A methionine sits among the strands that make up much of this binding site, near a valine and a leucine, with helices and charged residues at the margins. The target is a nitrate reductase from Martelella, or possibly one domain of it, and the binder is an 86-residue minibinder. All structures and binding outcomes here come from computation, and none was measured.

Target sequence: MSHSFINPLAPRGHNIVNAASSIKEWTRAALSLDDSDIVSVNELACHLPGCPPKEAVILVMSGSGSVRKISIHKAIVDVRACDLCAALEVSQP

Starting design: GASAADVRVDTIRPADSDEVVAIVYTFGNRIVLLDVRSKGRSVTIYPASTSLREIERILRERDGVPYRAEPAVNAKVDKNDFTVVQ

Folding the sequences together gives this model.
């Protein structure tokens, strides 16, 4: 799924949905996932001092029962494919 | 595996607060809890036979705080994929 265009006045919700779809597609491709696997992209806020303001947490919930957690300290709209690749190198199954 | 149509997403909040402390994904074969308050965003897996009331009780016993589970209002479900914004 790709953006047809970027409108700076577009509602934030549309940008988040498109960005989340990209993250899911990148995750599925990078881990060779199939229809038995479920991917959840979660954007979490932290209000504590010194905490990153937003964190993207990806859960890969395998059909076999295992769960892999992938964390990227960015808002969903700011995540790039290279961020996912880097996060996969440090996360363990 | 479970399909997205068979998956529920719930949020866990303290009884007296709107702050989300956990997200719960319920599948046909297991339940996955993502703790959103702890450093490291820990993940716990429960058997599919576990109810949300049991999870509330387990968390209350662990933390000394009463919790309530409610359906996630900020969840988007698309086939086998989810987007949750908290």
């Amino acid at each position: 799924m790709s953006h047809s265009f970027i409108n700076p006045l577009a509602p934030r919700g549309h940008n988040i949905v498109n960005a989340a779809s990209s993250i899911k597609e990148w995750t599925r491709a990078a881990l060779s996932l199939d229809d038995s696997d479920i991917v959840s992209v979660n954007e979490l806020a932290c209000h504590l001092p010194g905490c990153p303001p937003k964190e993207a947490v990806i859960l890969v919930m395998s059909g076999s029962g295992s769960v892999r957690k992938i964390s990227i300290h960015k808002a969903i709209v700011d995540v790039r494919a290279c961020d996912l690749c880097a996060a996969l190198e440090v996360s363990q199954p | 595996g479970a399909s997205a149509a068979d998956v529920r997403v719930d949020t866990i909040r303290p009884a007296d607060s709107d702050e989300v402390v956990a997200i719960v994904y319920t599948f046909g074969n297991r339940i996955v809890l993502l703790d959103v308050r702890s450093k490291g965003r820990s993940v716990t897996i429960y058997p599919a036979s576990t109810s949300l009331r049991e999870i509330e009780r387990i968390l209350r016993e662990r933390d000394g705080v009463p919790y309530r589970a409610e359906p996630a209002v900020n969840a988007k479900v698309d086939k086998n994929d989810f987007t949750v914004v908290q």

The binder's second, third and fourth strands face target Leu59, Met61 and Val67, while its last strand pairs with the backbone of target Val39 to Glu43. Edited residues always belong to the binder. Each mutant is built on, and compared with, the best design so far, initially the starting design.

## Mutant 1

With glutamine in place of Ala2, leucine in place of Phe27 and tyrosine in place of Val85, predicted binding is far worse. Phe27 originally rests against target Ile38 and Met61, Val85 meets target Glu43, and Ala2 is peripheral. The mutant cannot be placed reliably, so the cause is uncertain.

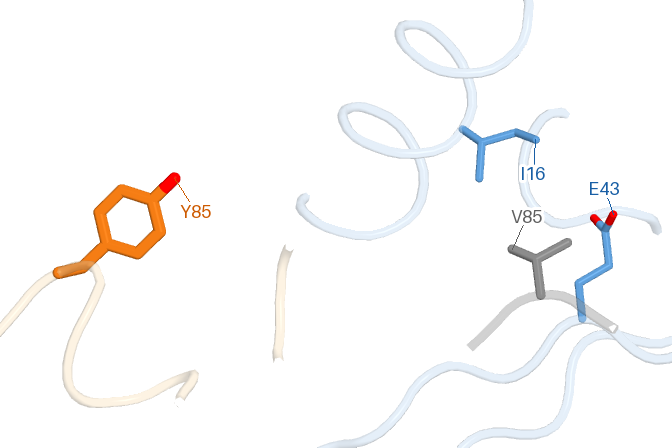
Tyrosine in place of Val85, laid onto the earlier pose near target Ile16 and Glu43, with the old side chain gray, the new one orange and target residues blue. These views use one predicted model apiece and draw its polar contacts as dashes; the description keeps to bonds found in a majority of the models.

## Mutant 2

Glutamine in place of Phe27, serine in place of Val32 and tyrosine in place of Phe82 appear to compromise modelled binding severely. The pose shifts, and positions 27 and 32 now only graze target Ile38, Met61 and Val67. Polar side chains probably cover this greasy patch poorly. Position 82 also loses its backbone pairing with target Val39 and Val41.

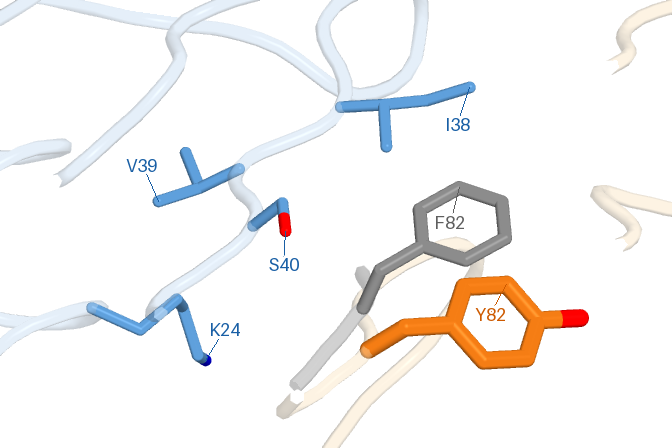
Tyrosine in place of Phe82, with target Lys24, Ile38, Val39 and Ser40.

## Mutant 3

With isoleucine in place of Leu34, alanine in place of Val43 and serine in place of Arg53, the predicted complex seems much more loosely bound. No dependable pose emerges. Leu34 normally covers target Val57 and Leu59, and Val43 covers target Val67 and Lys69, so reshaping one and shrinking the other may leave gaps. Arg53, on a helix, has no lasting contact to lose.

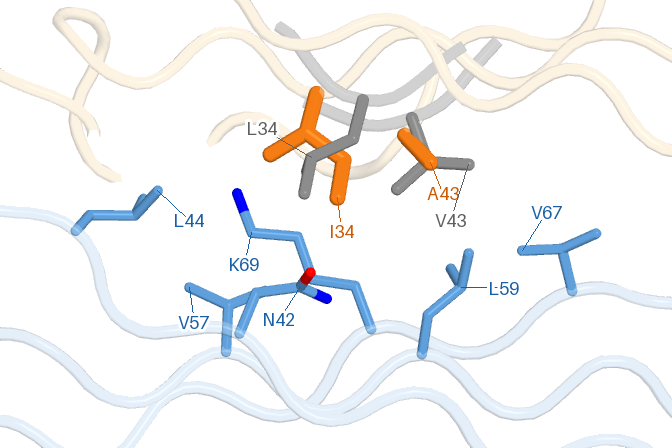
Isoleucine in place of Leu34 and alanine in place of Val43, with target Val57, Leu59, Val67 and Lys69.

## Mutant 4

Tryptophan in place of Val32, valine in place of Thr83 and asparagine in place of Val84 send predicted binding downward. The tryptophan keeps target Met61 and Val67 and reaches Gly65, but the pose moves and binder Phe27 leaves that methionine. Val83 lacks the hydroxyl for threonine's hydrogen bond to target Lys24, and position 84 stops pairing with target Val41 and Glu43.

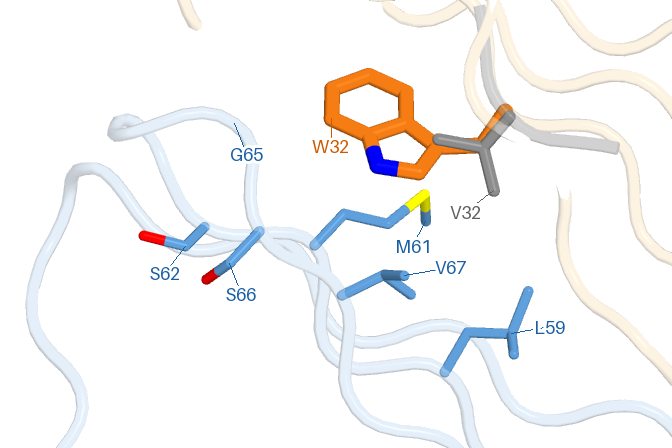
Tryptophan in place of Val32, with target Met61, Gly65 and Val67.

## Mutant 5

Serine in place of Tyr25, arginine in place of Leu34 and glutamine in place of Gly40 greatly decrease the binder's predicted affinity. Its position becomes uncertain. Serine removes a ring that covers target Leu59 and Met61 and whose hydroxyl bonds to target Ser40 and Asn42, while arginine brings charge to a nonpolar spot. Either could outweigh the change at loop position 40.

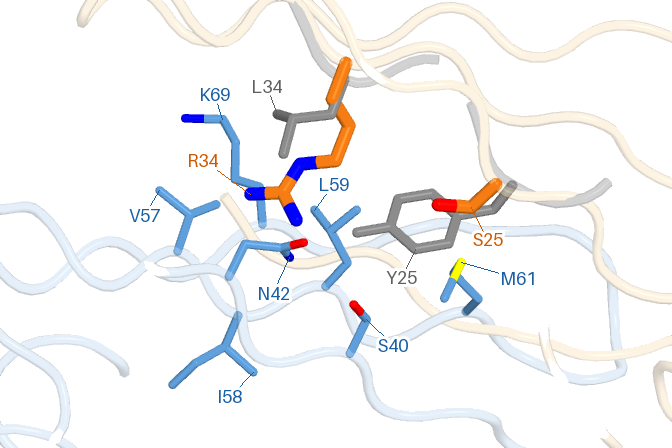
Arginine in place of Leu34 and serine in place of Tyr25, laid onto the earlier pose near target Ser40, Asn42, Val57, Leu59 and Met61.

## Mutant 6

It would seem that serine in place of Leu34, glutamine in place of Val85 and phenylalanine in place of Gln86 leave predicted affinity far lower. No trustworthy arrangement is found. Serine is probably too small and polar to cover target Val57 and Leu59, although the other edits alter the binder's tail where it meets target Glu43 and Leu44.

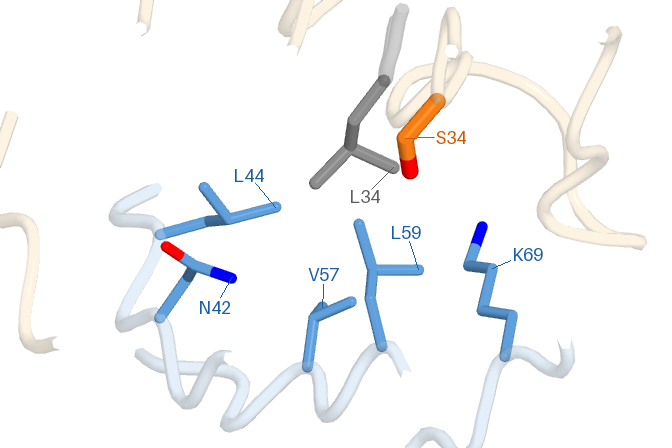
Serine in place of Leu34, with target Leu44, Val57 and Leu59.

## Mutant 7

For isoleucine in place of Tyr25, histidine in place of Arg30 and isoleucine in place of Leu34, computed binding is far worse. Again the pose is unresolved. Isoleucine cannot reproduce the hydrogen bonds of Tyr25, and histidine has less reach than Arg30, which bonds to the backbone of target Met61 and Ser62. Ile34 recurs from mutant 3 but is never tested alone.

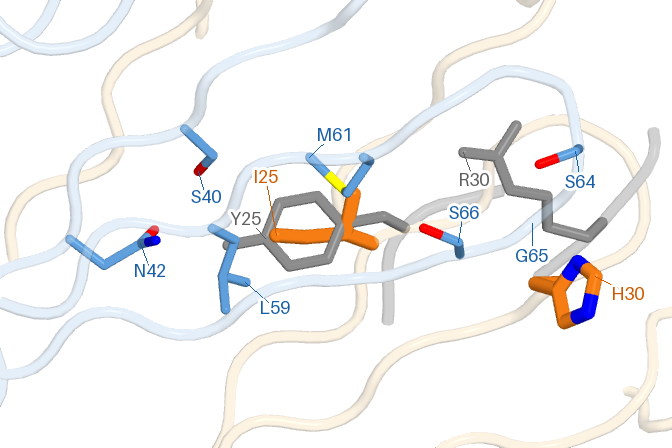
Isoleucine in place of Tyr25 and histidine in place of Arg30, with target Ser40, Asn42, Leu59, Met61 and Gly65.

## Mutant 8

Valine in place of Ile23, tyrosine in place of Phe82 and leucine in place of Val85 appear to weaken modelled binding. Tyr82 retains the backbone pairing but loses contact with target Lys24, Ile38 and Ser40, suggesting that its hydroxyl fits awkwardly. Leu85 trades target Glu43 for Ile16, and second-strand position 23 loses an already faint contact.

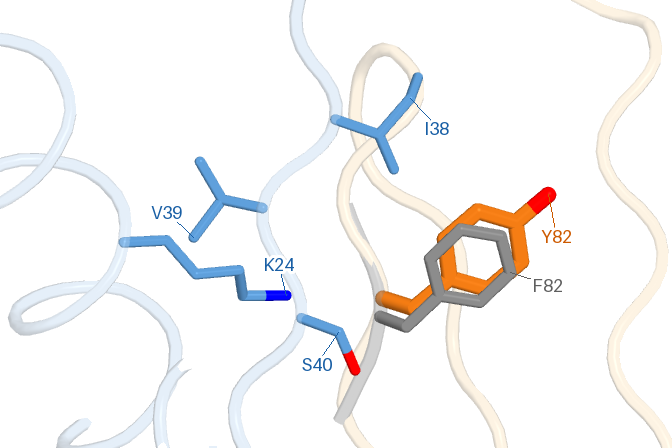
Tyrosine in place of Phe82, beside target Lys24, Ile38 and Ser40.

## Mutant 9

With arginine in place of Gly40, lysine in place of Asn80 and asparagine in place of Asp81, the predicted complex seems more tightly bound. The last strand slides along the target. Lys80 leaves target Asp35 for Ala45, His47 and Lys54, Asn81 gives up a salt bridge to target Arg28 for Leu44 and Ala45, and binder Phe82 now meets target Ile16, Val17 and Ile76. Arg40 keeps glycine's backbone bond to target Lys69. The new alignment may explain the gain, and all three edits are carried forward.

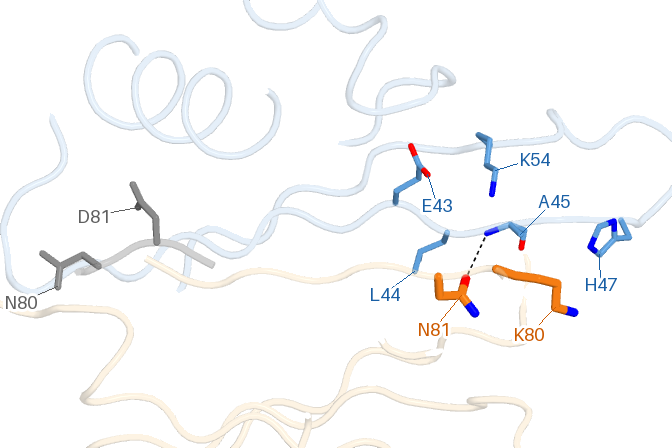
Lysine in place of Asn80 and asparagine in place of Asp81, with the old binder laid onto the new pose near target Leu44, Ala45, His47 and Lys54.

## Mutant 10

Alanine in place of Gly1, glutamate in place of Asn29 and tyrosine in place of Arg41 move predicted binding sharply downward. Tyr41 touches target Leu44, Glu55, Val57 and Lys69, but a neutral ring cannot replace arginine's salt bridge to that glutamate. The pose shifts too, pulling binder Lys80 off target Ala45 and His47. The other two loop positions contribute little contact either way.

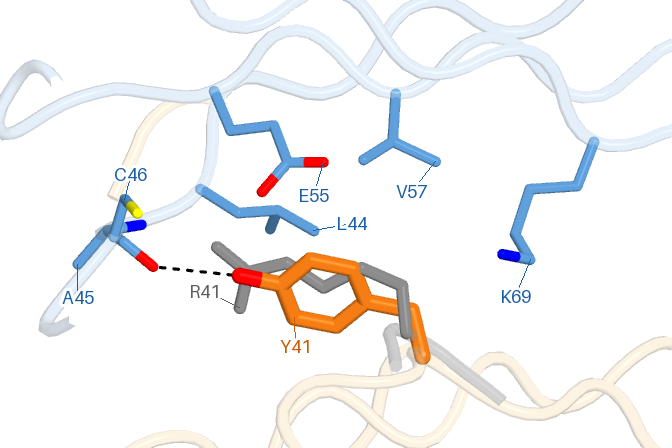
Tyrosine in place of Arg41, with target Leu44, Glu55, Val57 and Lys69.

## Mutant 11

Histidine in place of Phe27, methionine in place of Phe82 and asparagine in place of Val85 substantially decrease computed affinity. The binder docks differently, with His27 leaving target Met61 to hydrogen-bond with Glu55 and Lys69. Met82 abandons its strand pairing for target Ile38 and Met61, and Asn85 makes little contact. The new polar bonds apparently cannot repay the lost arrangement.

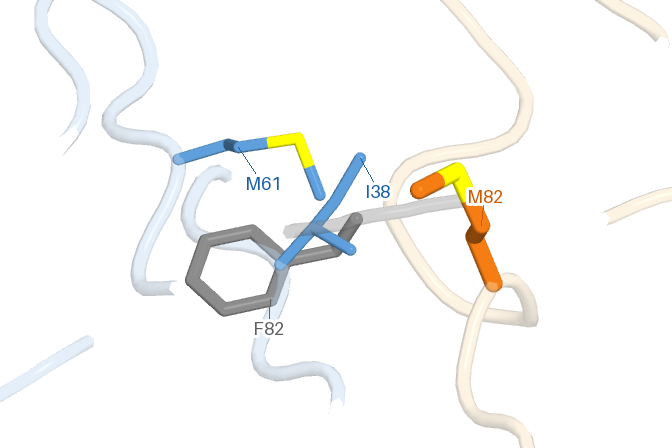
Methionine in place of Phe82, with the old binder laid onto the new pose near target Ile38 and Met61.

## Mutant 12

It would seem that tryptophan in place of Tyr25, aspartate in place of Asn81 and proline in place of Phe82 leave predicted affinity higher. The broad Trp25 ring covers target Asn42, Leu59 and Met61 and still hydrogen-bonds to Ser40. The last strand slides back, restoring the salt bridge from Asp81 to target Arg28. Pro82 rests on target Ser40 and pairs with Val41, which it can do through its carbonyl. The edits share the credit, and this mutant becomes the best design so far.

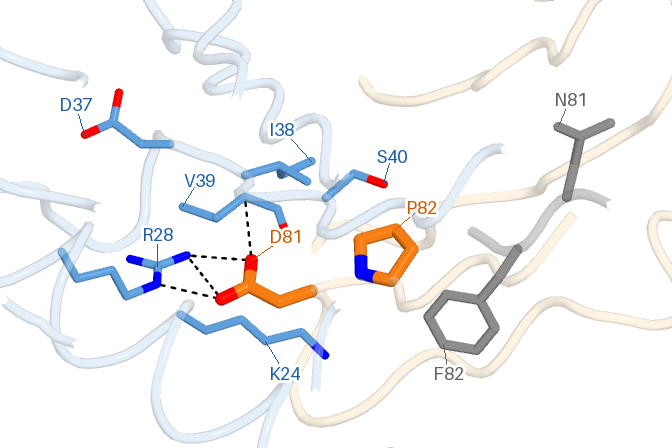
Proline in place of Phe82 and aspartate in place of Asn81, with the old binder laid onto the new pose near target Lys24, Arg28, Val39 and Ser40.

## Mutant 13

With leucine in place of Val36, aspartate in place of Arg41 and aspartate in place of Ser42, computed binding is far worse. In this loop, Leu36 keeps target Leu44 and Asp42 gains a salt bridge to target Lys69. Asp41, however, loses all of arginine's contacts and may be repelled by target Glu55. Binder Arg40 also loses its backbone bond to target Lys69.

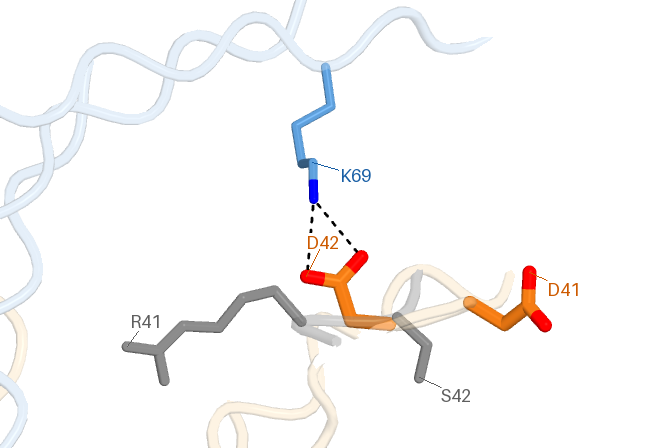
Aspartates in place of Arg41 and Ser42, with the old binder laid onto the new pose near target Lys69.

## Mutant 14

Methionine in place of Ile45, glutamate in place of Asp81 and isoleucine in place of Thr83 appear to compromise modelled binding. Met45, on the fourth strand, still meets target Val67. The pose shifts, however, and Glu81 loses target Lys24, Arg28 and Val39, so charge alone seems insufficient there. Ile83 pairs with the target strand but forfeits the hydrogen bond to target Lys24.

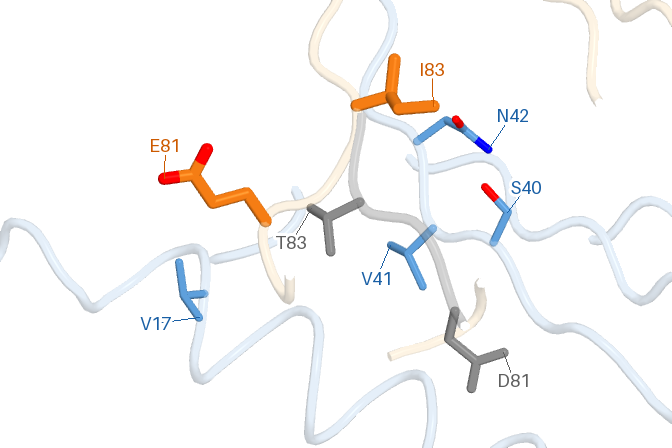
Isoleucine in place of Thr83 and glutamate in place of Asp81, with the old binder laid onto the new pose near target Val17, Ser40, Val41 and Asn42.

## Mutant 15

With aspartate in place of Ser38, phenylalanine in place of Pro82 and isoleucine in place of Thr83, the predicted complex seems far more loosely bound. Loop residue Asp38 gains target Leu48, and Phe82 reaches target Ile16 and Ile76 but stops pairing with Val41. Ile83 loses target Ala20 and Lys24. Since Phe82 serves in mutant 9, its value probably depends on its neighbors.

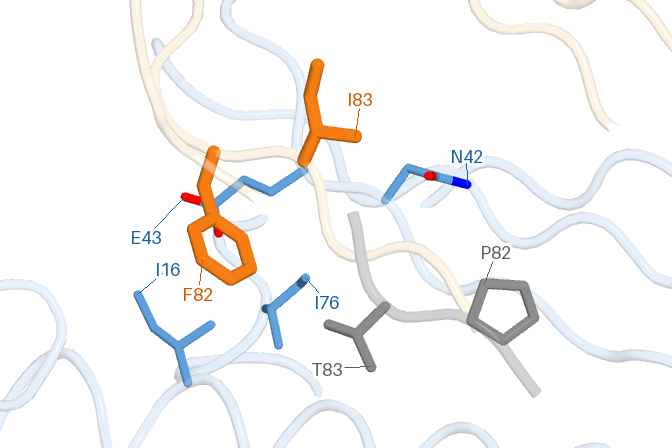
Phenylalanine in place of Pro82 and isoleucine in place of Thr83, with the old binder laid onto the new pose near target Ile16, Asn42, Glu43 and Ile76.

## Mutant 16

Glutamine in place of Arg30, glutamate in place of Asp78 and asparagine in place of Lys80 move predicted binding upward. The edited residues' own contacts do not explain this. Gln30 keeps target Gly65 but drops hydrogen bonds to Ser62 and Gly63, Asn80 lets go of target Asp35, and Glu78 remains marginal. The gain may come from binder Ala4, which now pairs with target Asp35 and nestles against Ser36 and Ile38. All three edits are kept.

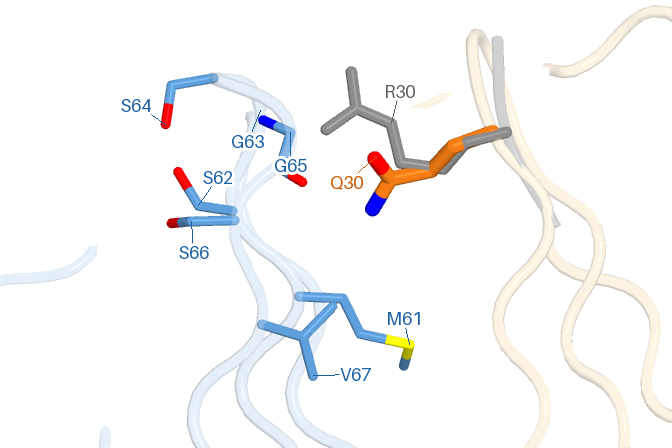
Glutamine in place of Arg30, with target Ser62, Gly63 and Gly65.

## Mutant 17

Isoleucine in place of Arg37, arginine in place of Asp81 and tyrosine in place of Thr83 markedly decrease predicted affinity. Arg81 finds no stable partner, plausibly because target Lys24 and Arg28 repel it, and Tyr83 loses target Ala20 and Lys24. The pose shifts and binder Ala4 releases target Asp35. Loop position 37 stays clear of the target.

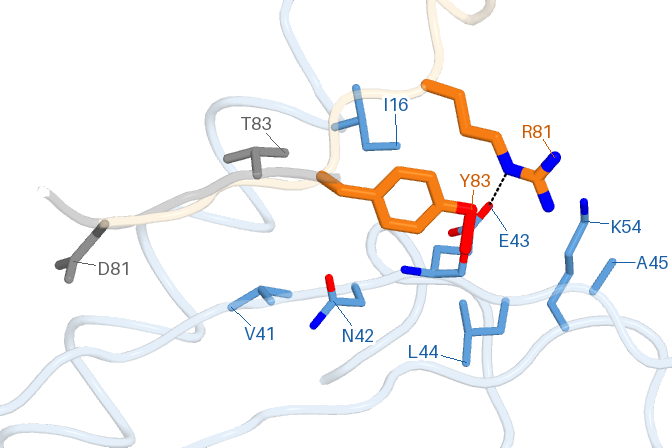
Arginine in place of Asp81 and tyrosine in place of Thr83, with the old binder laid onto the new pose near target Val41, Asn42 and Glu43.

## Mutant 18

It would seem that valine in place of Gln30, tyrosine in place of Arg37 and histidine in place of Asn80 leave predicted affinity lower. Val30 still touches target Gly65, Tyr37 makes no lasting contact, and His80 gains a hydrogen bond to target Arg28. The likelier cost is indirect, as binder Ala4 loses target Asp35, Ser36 and Ile38.

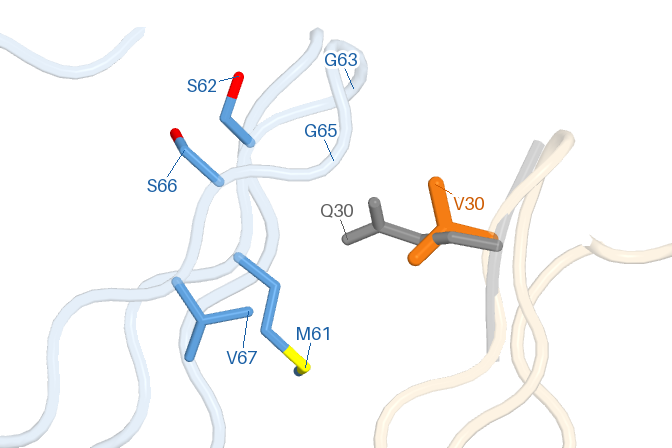
Valine in place of Gln30, with target Met61, Ser62 and Gly65.

## What the predictions favor

The best design overall is mutant 16, predicted to bind far better than the start, with a confidently modelled interface. It carries Trp25, Gln30, Arg40, Glu78 and Pro82, while positions 80 and 81 have returned to their original residues.

Final design: GASAADVRVDTIRPADSDEVVAIVWTFGNQIVLLDVRSKRRSVTIYPASTSLREIERILRERDGVPYRAEPAVNAKVEKNDPTVVQ

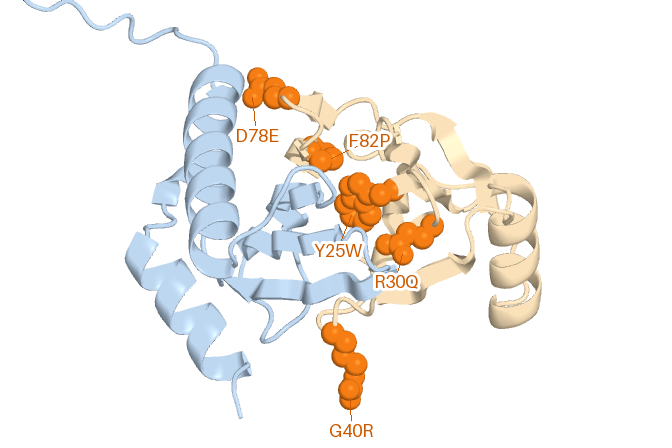
The final complex, with the target pale blue, the binder pale orange and side chains that differ from the start as orange spheres.

Because edits always come in threes, preferences at single positions are inferences. The predictions favor a nonpolar face over target Ile38, Leu59, Met61 and Val67, supplied by binder Phe27, Val32, Leu34, Val43 and Ile45. Binder position 25 suits an aromatic ring that can also hydrogen-bond to target Ser40.

At the margins, they favor binder Arg41 opposite target Glu55, and binder Asp81 and Thr83 beside target Lys24 and Arg28, although Asn81 serves when the strand slides. Binder residues 81 to 86 should keep their backbone pairing with target Val39 to Glu43, and binder Ala4 its hold on target Asp35. The changes to avoid are small or polar residues in the binder's nonpolar face, reversed charges at its positions 41 and 81, and replacement of its Thr83 with a nonpolar or bulky side chain.